# Reshaping a nanobody against N-acetyl-beta-hexosaminidase

The target is N-acetyl-beta-hexosaminidase from *Streptomyces spectabilis*, possibly a single domain of it: MDVHALRSALRASGVPDGYHWIEGVHEPVPTPPDFVYLRGDGQGAWEVGTYERGAWQPLARGLDEAEACRRMLRLLT

The starting nanobody, numbered sequentially along its chain: QVQLQESGGGLVQAGGSLRLSCAASGSIDLIYVMGWYRQAPGKEREFVAGISLTGSTLYADSVKGRFTISRDNAKNTVYLQMNSLKPEDTAVYYCAVSEGFIPRSLFNREGNYEYWGQGTQVTVSS

A model of the two together, with the target as the first chain:
Amino acid sequence: MDVHALRSALRASGVPDGYHWIEGVHEPVPTPPDFVYLRGDGQGAWEVGTYERGAWQPLARGLDEAEACRRMLRLLT
Amino acid sequence: QVQLQESGGGLVQAGGSLRLSCAASGSIDLIYVMGWYRQAPGKEREFVAGISLTGSTLYADSVKGRFTISRDNAKNTVYLQMNSLKPEDTAVYYCAVSEGFIPRSLFNREGNYEYWGQGTQVTVSS
């Protein structure tokens, strides 16, 4: 699963656009107050976490794309 | 699939303290939100406090400054430290959990919680 397939799966499952944020694919504006995010970790891998009241709270780092997508999907479905 | 076991209820004098615990067991992969609700006789069940996996919290206005929610992620256990108890705090306290993400602003929505405990009685005498 890649980030584009992830975005499609989240929408098909009825996950609100304000509950998720995917770097380069779905970055809602204005920034929602609380969401699950998937972004690059600055090391060539991926990070999944939650954004809560202006703070990025990592749950997992160093993930390949497929694992990051699976973790985000699990949190949101 | 997930079973919740509350403990720590009882009878206490006004101004006293109690600590509630709720342990989740069974087929658990991830518990994102754990929370406490309460119901007094003849009243609707109301939100008390909730805490996310990452430590984000929400409290009902009636308990802010007196109650503290915390969790031990390794044990899948949530706690409610209740200080400065008042007779109005008398209720059955229920533990509730969600495996899925809930935004903090919606921790107080009963319908977002998938599993519920049987409740523990807290009685505060004047």
């Amino acid at each position: 699963m890649d980030v584009h397939a992830l975005r499609s799966a989240l929408r098909a499952s009825g996950v609100p656009d304000g509950y998720h944020w995917i770097e380069g694919v779905h970055e809602p504006v204005p920034t929602p107050p609380d969401f699950v995010y998937l972004r690059g970790d600055g090391q060539g891998a991926w990070e999944v976490g939650t954004y809560e009241r202006g703070a990025w709270q990592p749950l997992a780092r160093g993930l390949d794309e497929a694992e990051a997508c699976r973790r985000m999907l699990r949190l949101l479905t | 699939q997930v079973q919740l076991q509350e403990s720590g209820g009882g009878l206490v004098q006004a101004g006293g303290s109690l600590r509630l615990s709720c342990a989740a067991s069974g087929s658990i992969d991830l518990i994102y939100v754990m929370g406490w609700y309460r119901q007094a006789p003849g009243k609707e069940r109301e939100f008390v406090a909730g805490i996310s996996l990452t430590g984000s919290t929400l409290y009902a206005d009636s308990v802010k400054g007196r109650f503290t929610i915390s969790r031990d992620n390794a044990k899948n256990t949530v706690y409610l430290q209740m200080n400065s108890l008042k007779p109005e705090d008398t209720a059955v306290y229920y533990c509730a959990v969600s495996e899925g993400f809930i935004p903090r602003s919606l921790f107080n929505r009963e319908g977002n919680y998938e599993y519920w405990g049987q409740g523990t009685q807290v009685t505060v005498s004047s």

None of these binders has been made or tested, and all structures and binding effects are predictions.

## 1. Pro103→His

The binder's Pro103, in CDR3, rests against target Tyr19 and Asp34. Scored against the target, the mutant shows a predicted loss in affinity. It has no reliable placement, perhaps because histidine lacks proline's compact shape and backbone rigidity.

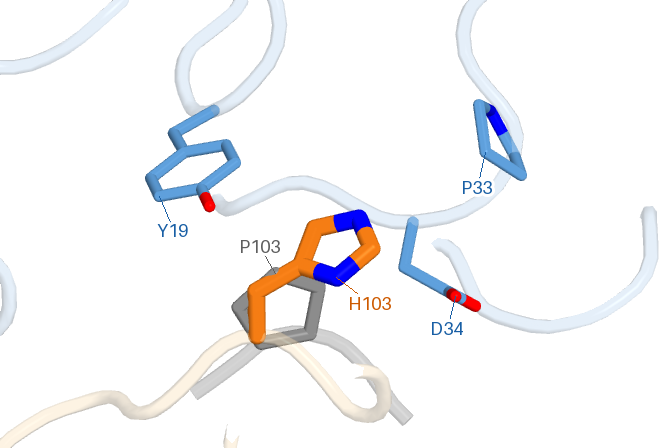
Pro103→His near target Tyr19 and Asp34, with the old side chain gray, the new one orange and target residues blue. Throughout, dashed lines are the polar contacts of just the one model drawn; some don't hold up in repeat predictions, and the text doesn't count them.

## 2. Ser52→Met

The binder's Ser52, in CDR2, only grazes the target's Glu52. With methionine here, binding is expected to fall below that of the template, the best design so far. The binding mode becomes uncertain, possibly for lack of room.

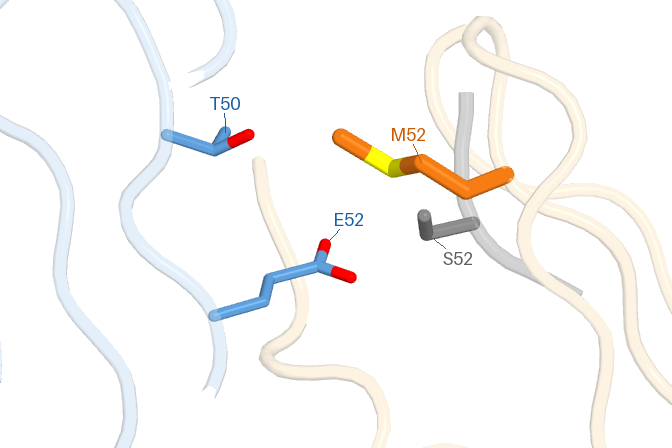
Ser52→Met beside target Thr50 and Glu52.

## 3. Phe101→Arg

Phe101 in CDR3 nestles among target Tyr19, Asp34, Phe35, Val36, Thr50 and Leu76, and forms a backbone-to-backbone hydrogen bond with Leu75. Arginine is predicted to make the nanobody bind worse. No convincing complex emerges; a charged side chain probably suits this largely hydrophobic pocket poorly.

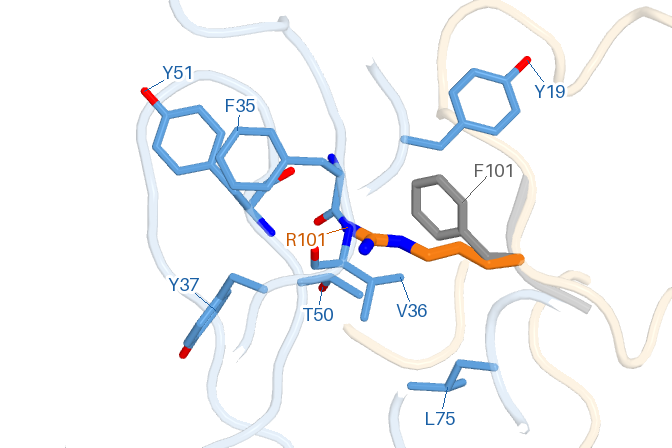
Phe101→Arg, laid onto the template's pose, among target Tyr19, Phe35, Val36 and Leu75.

## 4. Arg104→Asp

Arg104 in CDR3 lies near another positive charge, target Arg53. Reversing the binder's charge gives a predicted loss in affinity. The mutant cannot be placed with confidence. Aspartate might attract Arg53, but nearby target Asp34 could repel it.

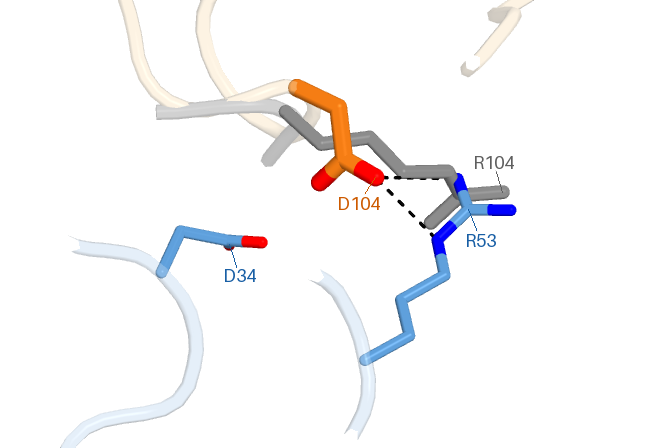
Arg104→Asp near target Asp34 and Arg53.

## 5. Leu30→Phe, Ser52→Arg, Thr54→Arg

Leu30 in CDR1 leans on target Leu75. In CDR2, Ser52 brushes target Glu52, while Thr54 hydrogen-bonds to that glutamate and lies against Gln57 and Leu59. Binding of the triple mutant is expected to decrease. Its orientation is unresolved, and although all three side chains grow, none can be singled out.

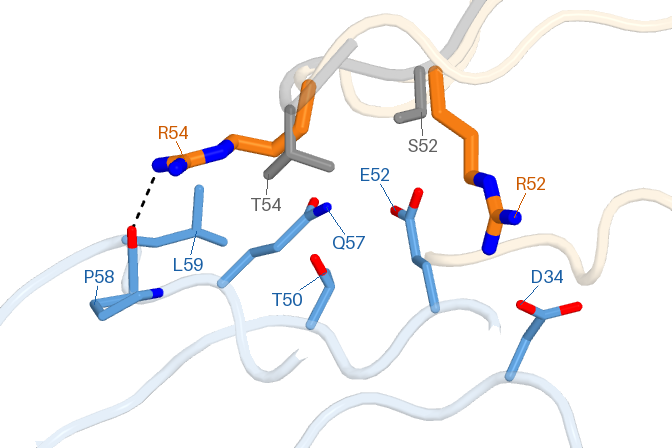
Thr54→Arg and Ser52→Arg near target Glu52, Gln57 and Leu59.

## 6. Tyr32→Gln

Tyr32 in CDR1 sits against target Thr50 and hydrogen-bonds to Glu52. Glutamine makes for a weaker predicted binder, with no dependable pose. It can still donate hydrogen bonds, so the ring's packing and reach are probably what is missed.

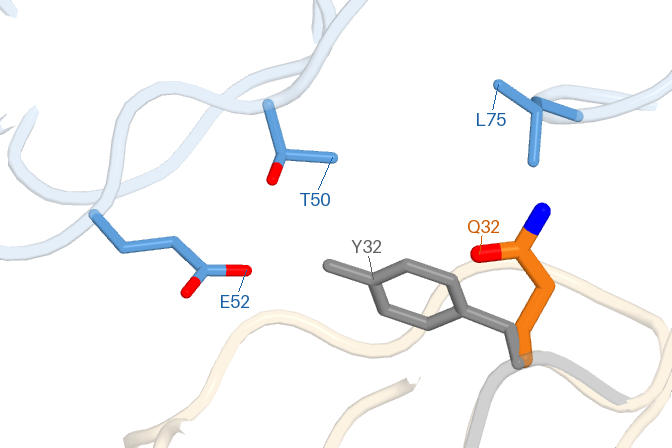
Tyr32→Gln, laid onto the template's pose, near target Thr50, Glu52 and Leu75.

## 7. Thr54→Gly

This substitution removes the CDR2 side chain that hydrogen-bonds to target Glu52 and contacts Gln57 and Leu59. The result is a predicted gain in affinity, and the mutant becomes the template.

Gly54 only skims Glu52 and Gln57. Packing is also lost between binder Asp29 and target Arg74, Leu30 and Leu75, and Phe101 and Thr50. These losses do not explain a gain, but glycine may let the loop settle more comfortably: the binder's Ser52 now hydrogen-bonds to target Glu52.

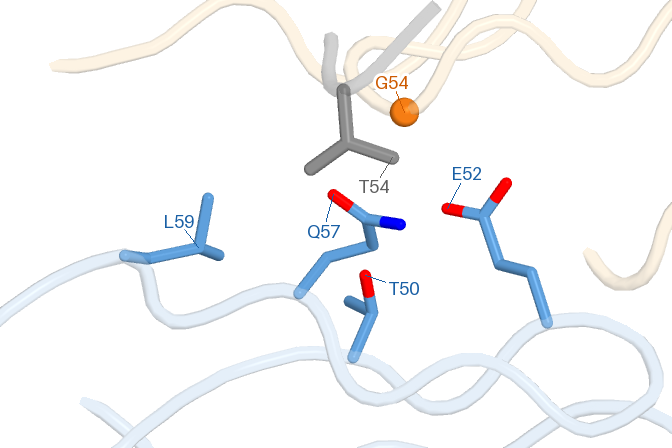
Thr54→Gly beside target Glu52, Gln57 and Leu59.

## 8. Leu106→Phe

Leu106 in CDR3 makes only glancing contact with target Tyr19. With phenylalanine, binding is expected to drop far below the template's. No trustworthy pose remains, and so light an original contact does not explain so large an effect.

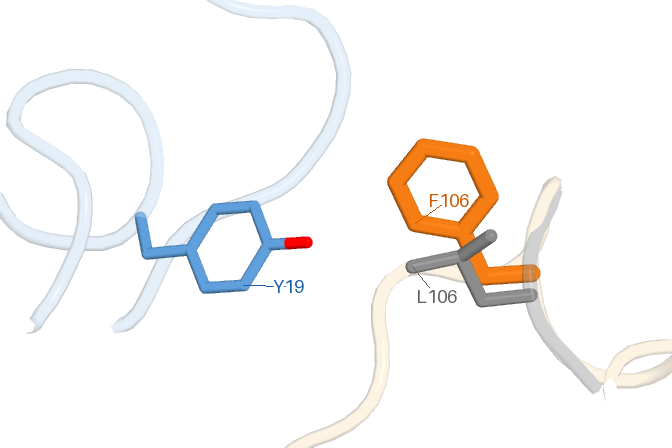
Leu106→Phe near target Tyr19.

## 9. Tyr32→Gly, Ser52→His, Arg104→Lys

The binder's Tyr32 and Ser52 both hydrogen-bond to target Glu52, Tyr32 also touches Thr50, and Arg104 neighbors target Arg53. Together the substitutions are predicted to make binding much worse. The complex is no longer well defined. Replacing two partners of Glu52 is a plausible cause, though the effects cannot be separated.

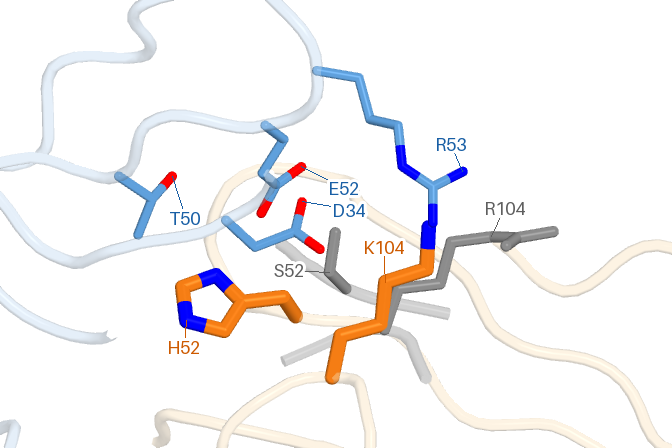
Arg104→Lys and Ser52→His near target Asp34, Glu52 and Arg53.

## 10. Glu99→Gln, Ser105→Ala, Leu106→Arg

In CDR3, Glu99 grazes target Leu75, Ser105 has no lasting contact, and Leu106 brushes Tyr19. This mutant shows a predicted gain in affinity, and all three substitutions enter the template.

The new residues touch the target as little as the old ones, so contacts do not explain the gain. A more positive loop may suit the acidic target residues Asp34 and Glu52, but no single substitution can take the credit.

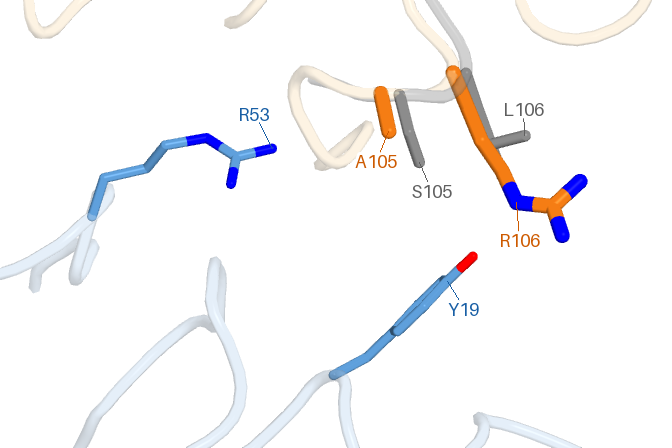
Leu106→Arg and Ser105→Ala near target Tyr19 and Arg53.

## 11. Asp29→Ser, Ser56→Phe, Phe101→Tyr

Asp29 in CDR1 forms a salt bridge with target Arg74, Ser56 in CDR2 hydrogen-bonds to Glu52, and Phe101 fills its pocket. Binding is expected to decrease sharply with this combination. The nanobody finds no clear position. Two polar partners are removed and a hydroxyl is added to the pocket residue, and any of these could be responsible.

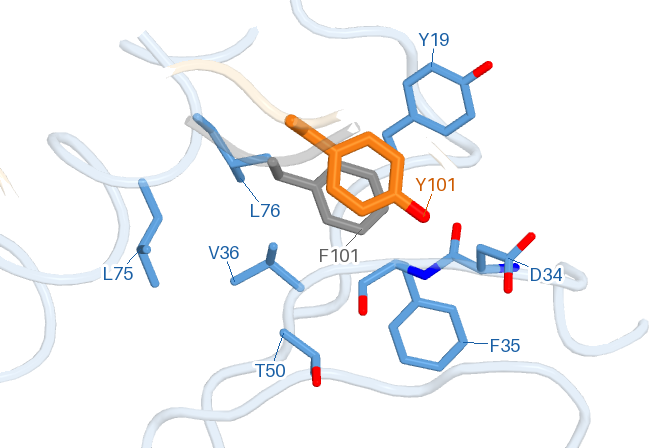
Phe101→Tyr among target Tyr19, Phe35, Val36 and Leu76.

## 12. Gly100→Arg

Gly100 in CDR3 just reaches target Leu75. Arginine is predicted to make the nanobody bind better, and it joins the template. The new side chain lies against Thr77, just past the target's last helix, and probably helps by covering surface that glycine cannot reach.

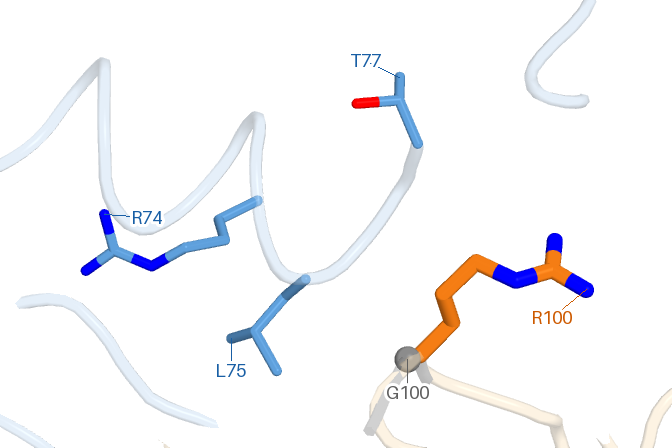
Gly100→Arg near target Arg74, Leu75 and Thr77.

## 13. Arg104→His

Arg104 remains close to target Arg53 and makes a backbone hydrogen bond to Asp34. Histidine brings essentially no change in predicted affinity, so the template keeps arginine.

His104 retains the hydrogen bond and settles against Arg53, while binder Pro103 loses its packing with Asp34. Relief of the charge repulsion may be offset by that loss.

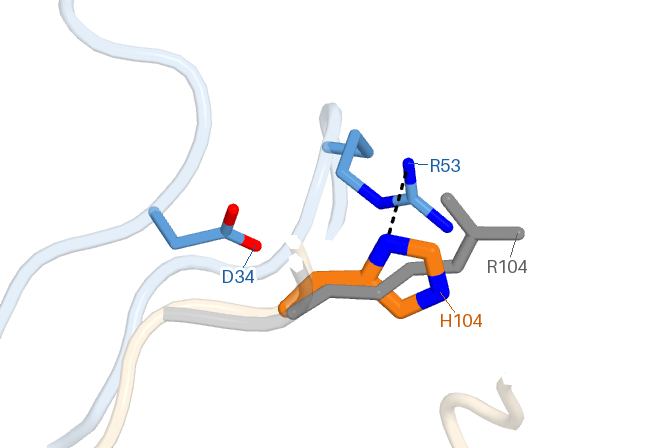
Arg104→His beside target Asp34 and Arg53.

## 14. Asp29→Gln, Gly54→His, Arg100→Met

In the template, Asp29 pairs with target Arg74, Gly54 makes a backbone hydrogen bond to Gln57, and Arg100 rests on Thr77. With all three replaced, binding is expected to decrease.

Gln29 holds no stable contact. His54 lies against target Glu52 and Gln57, with a backbone hydrogen bond to Arg53, and Met100 still covers Thr77. The missing salt bridge and the return of a side chain at position 54 are both plausible costs.

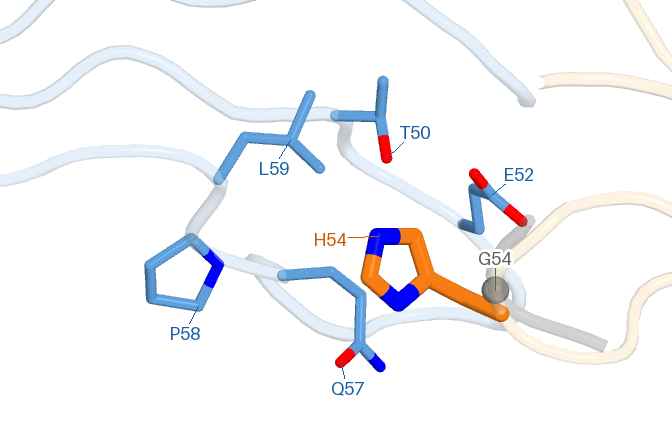
Gly54→His near target Glu52, Gln57 and Leu59.

## 15. Leu30→Trp, Tyr32→Thr, Ser52→Arg

Leu30 lightly touches target Leu59 and Leu75, Tyr32 rests on Thr50, and both Tyr32 and Ser52 hydrogen-bond to target Glu52. The mutant is predicted to bind far worse.

Trp30 spreads over target Leu59, Arg71 and Leu75, and Arg52 forms salt bridges with Asp34 and Glu52. But Thr32 only brushes Leu75, binder Arg100 leaves Thr77, and Pro103 stops packing against Asp34. The attractive new contacts apparently cannot make up for the ones lost.

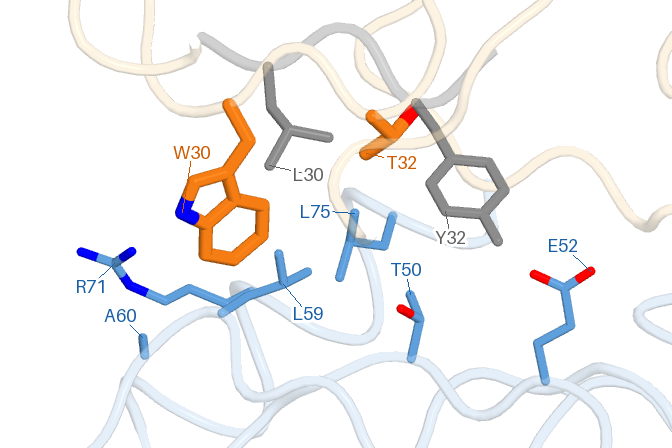
Leu30→Trp and Tyr32→Thr near target Thr50, Glu52, Leu59 and Leu75.

## 16. Pro103→Asp

The template's Pro103 sits against target Tyr19 and Asp34. Aspartate gives a predicted loss in affinity.

Asp103 touches and hydrogen-bonds to Tyr19, and binder Arg106 gains a hydrogen bond there too, but the new carboxylate lies close to Asp34. Repulsion may contribute, although histidine's earlier result suggests that proline's shape matters in itself.

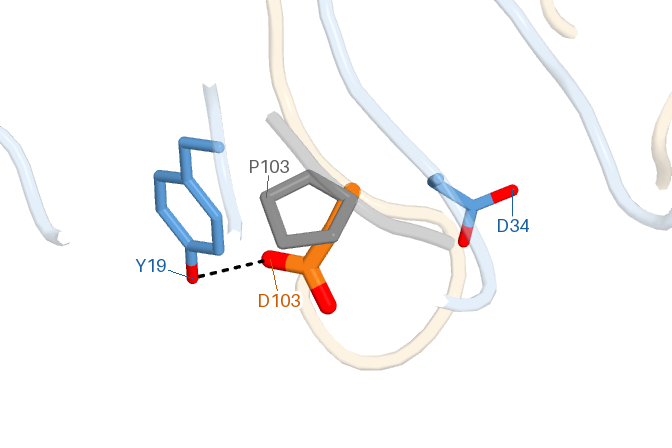
Pro103→Asp beside target Tyr19 and Asp34.

## 17. Ser56→Lys

Ser56 in CDR2 hydrogen-bonds to target Glu52. With lysine, binding is expected to decrease relative to the template. Lys56 lies along the glutamate with neither a hydrogen bond nor a salt bridge, suggesting that a well-placed hydroxyl is worth more here than an opposite charge.

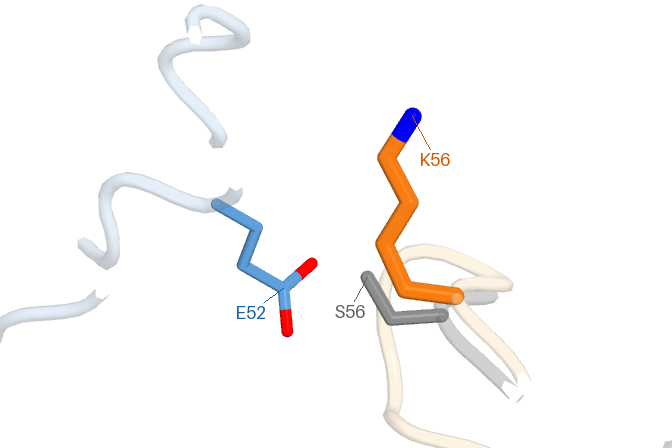
Ser56→Lys beside target Glu52.

## 18. Ser52→Glu

The binder's Ser52 also hydrogen-bonds to target Glu52. Glutamate is predicted to make the nanobody bind much worse.

The pose shifts, and the new side chain hydrogen-bonds to target Gln57 instead. Binder Leu30 and Tyr32 gain packing with Leu75, and Phe101 with Thr50. However, Tyr32 and Ser56 both lose their hydrogen bonds to target Glu52, and Phe101 leaves Tyr19. Every mutant that enlarges Ser52 fares worse, so crowding is likely, compounded here by like charges.

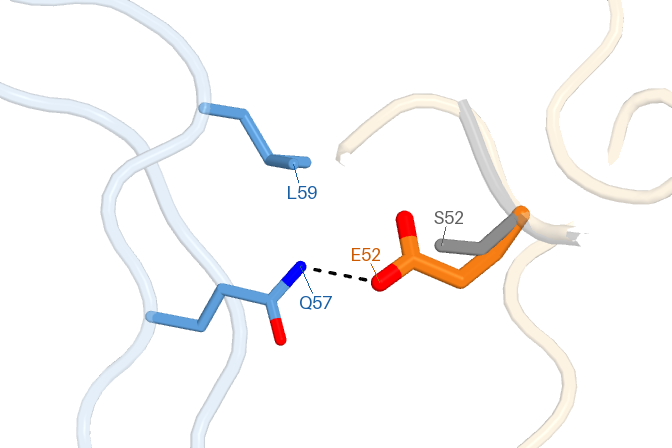
Ser52→Glu near target Gln57 and Leu59, with the old binder laid onto the new pose.

## What the target wants from a binder

The best design is mutant 12, which carries Thr54→Gly, Glu99→Gln, Gly100→Arg, Ser105→Ala and Leu106→Arg. It has a confidently modelled interface and is predicted to bind far better than the starting nanobody.

Its sequence is: QVQLQESGGGLVQAGGSLRLSCAASGSIDLIYVMGWYRQAPGKEREFVAGISLGGSTLYADSVKGRFTISRDNAKNTVYLQMNSLKPEDTAVYYCAVSQRFIPRARFNREGNYEYWGQGTQVTVSS

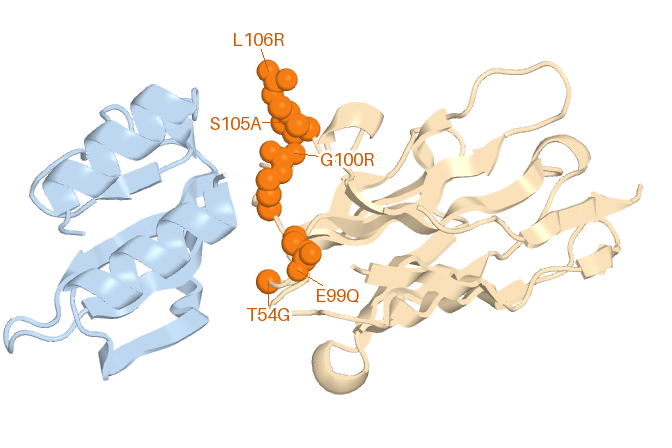
The final complex, with the target pale blue, the binder pale orange and side chains that differ from the start as orange spheres.

The predictions favor two anchors. One is the binder's Phe101, a nonpolar ring among target Tyr19, Asp34, Phe35, Val36 and Leu76, with its backbone bonded to Leu75 and the compact Pro103 nearby. The other is a set of neutral hydroxyls, from binder Tyr32, Ser52 and Ser56, around Glu52 on a target strand.

Around these, the predictions favor glycine at binder position 54 and a long side chain such as arginine at 100 to reach target Thr77. Binder Leu53 against Leu59 and Asp29 against Arg74 are retained, though neither is probed alone. Position 104 accepts arginine or histidine, while Gln99, Ala105 and Arg106 are supported only as a group.

The predictions argue against enlarging either serine, giving up the Tyr32 ring, putting a charge at 101, placing an acid at 103 or 104 near target Asp34, or putting phenylalanine at 106. New contacts tend not to pay when they come at the expense of the two anchors.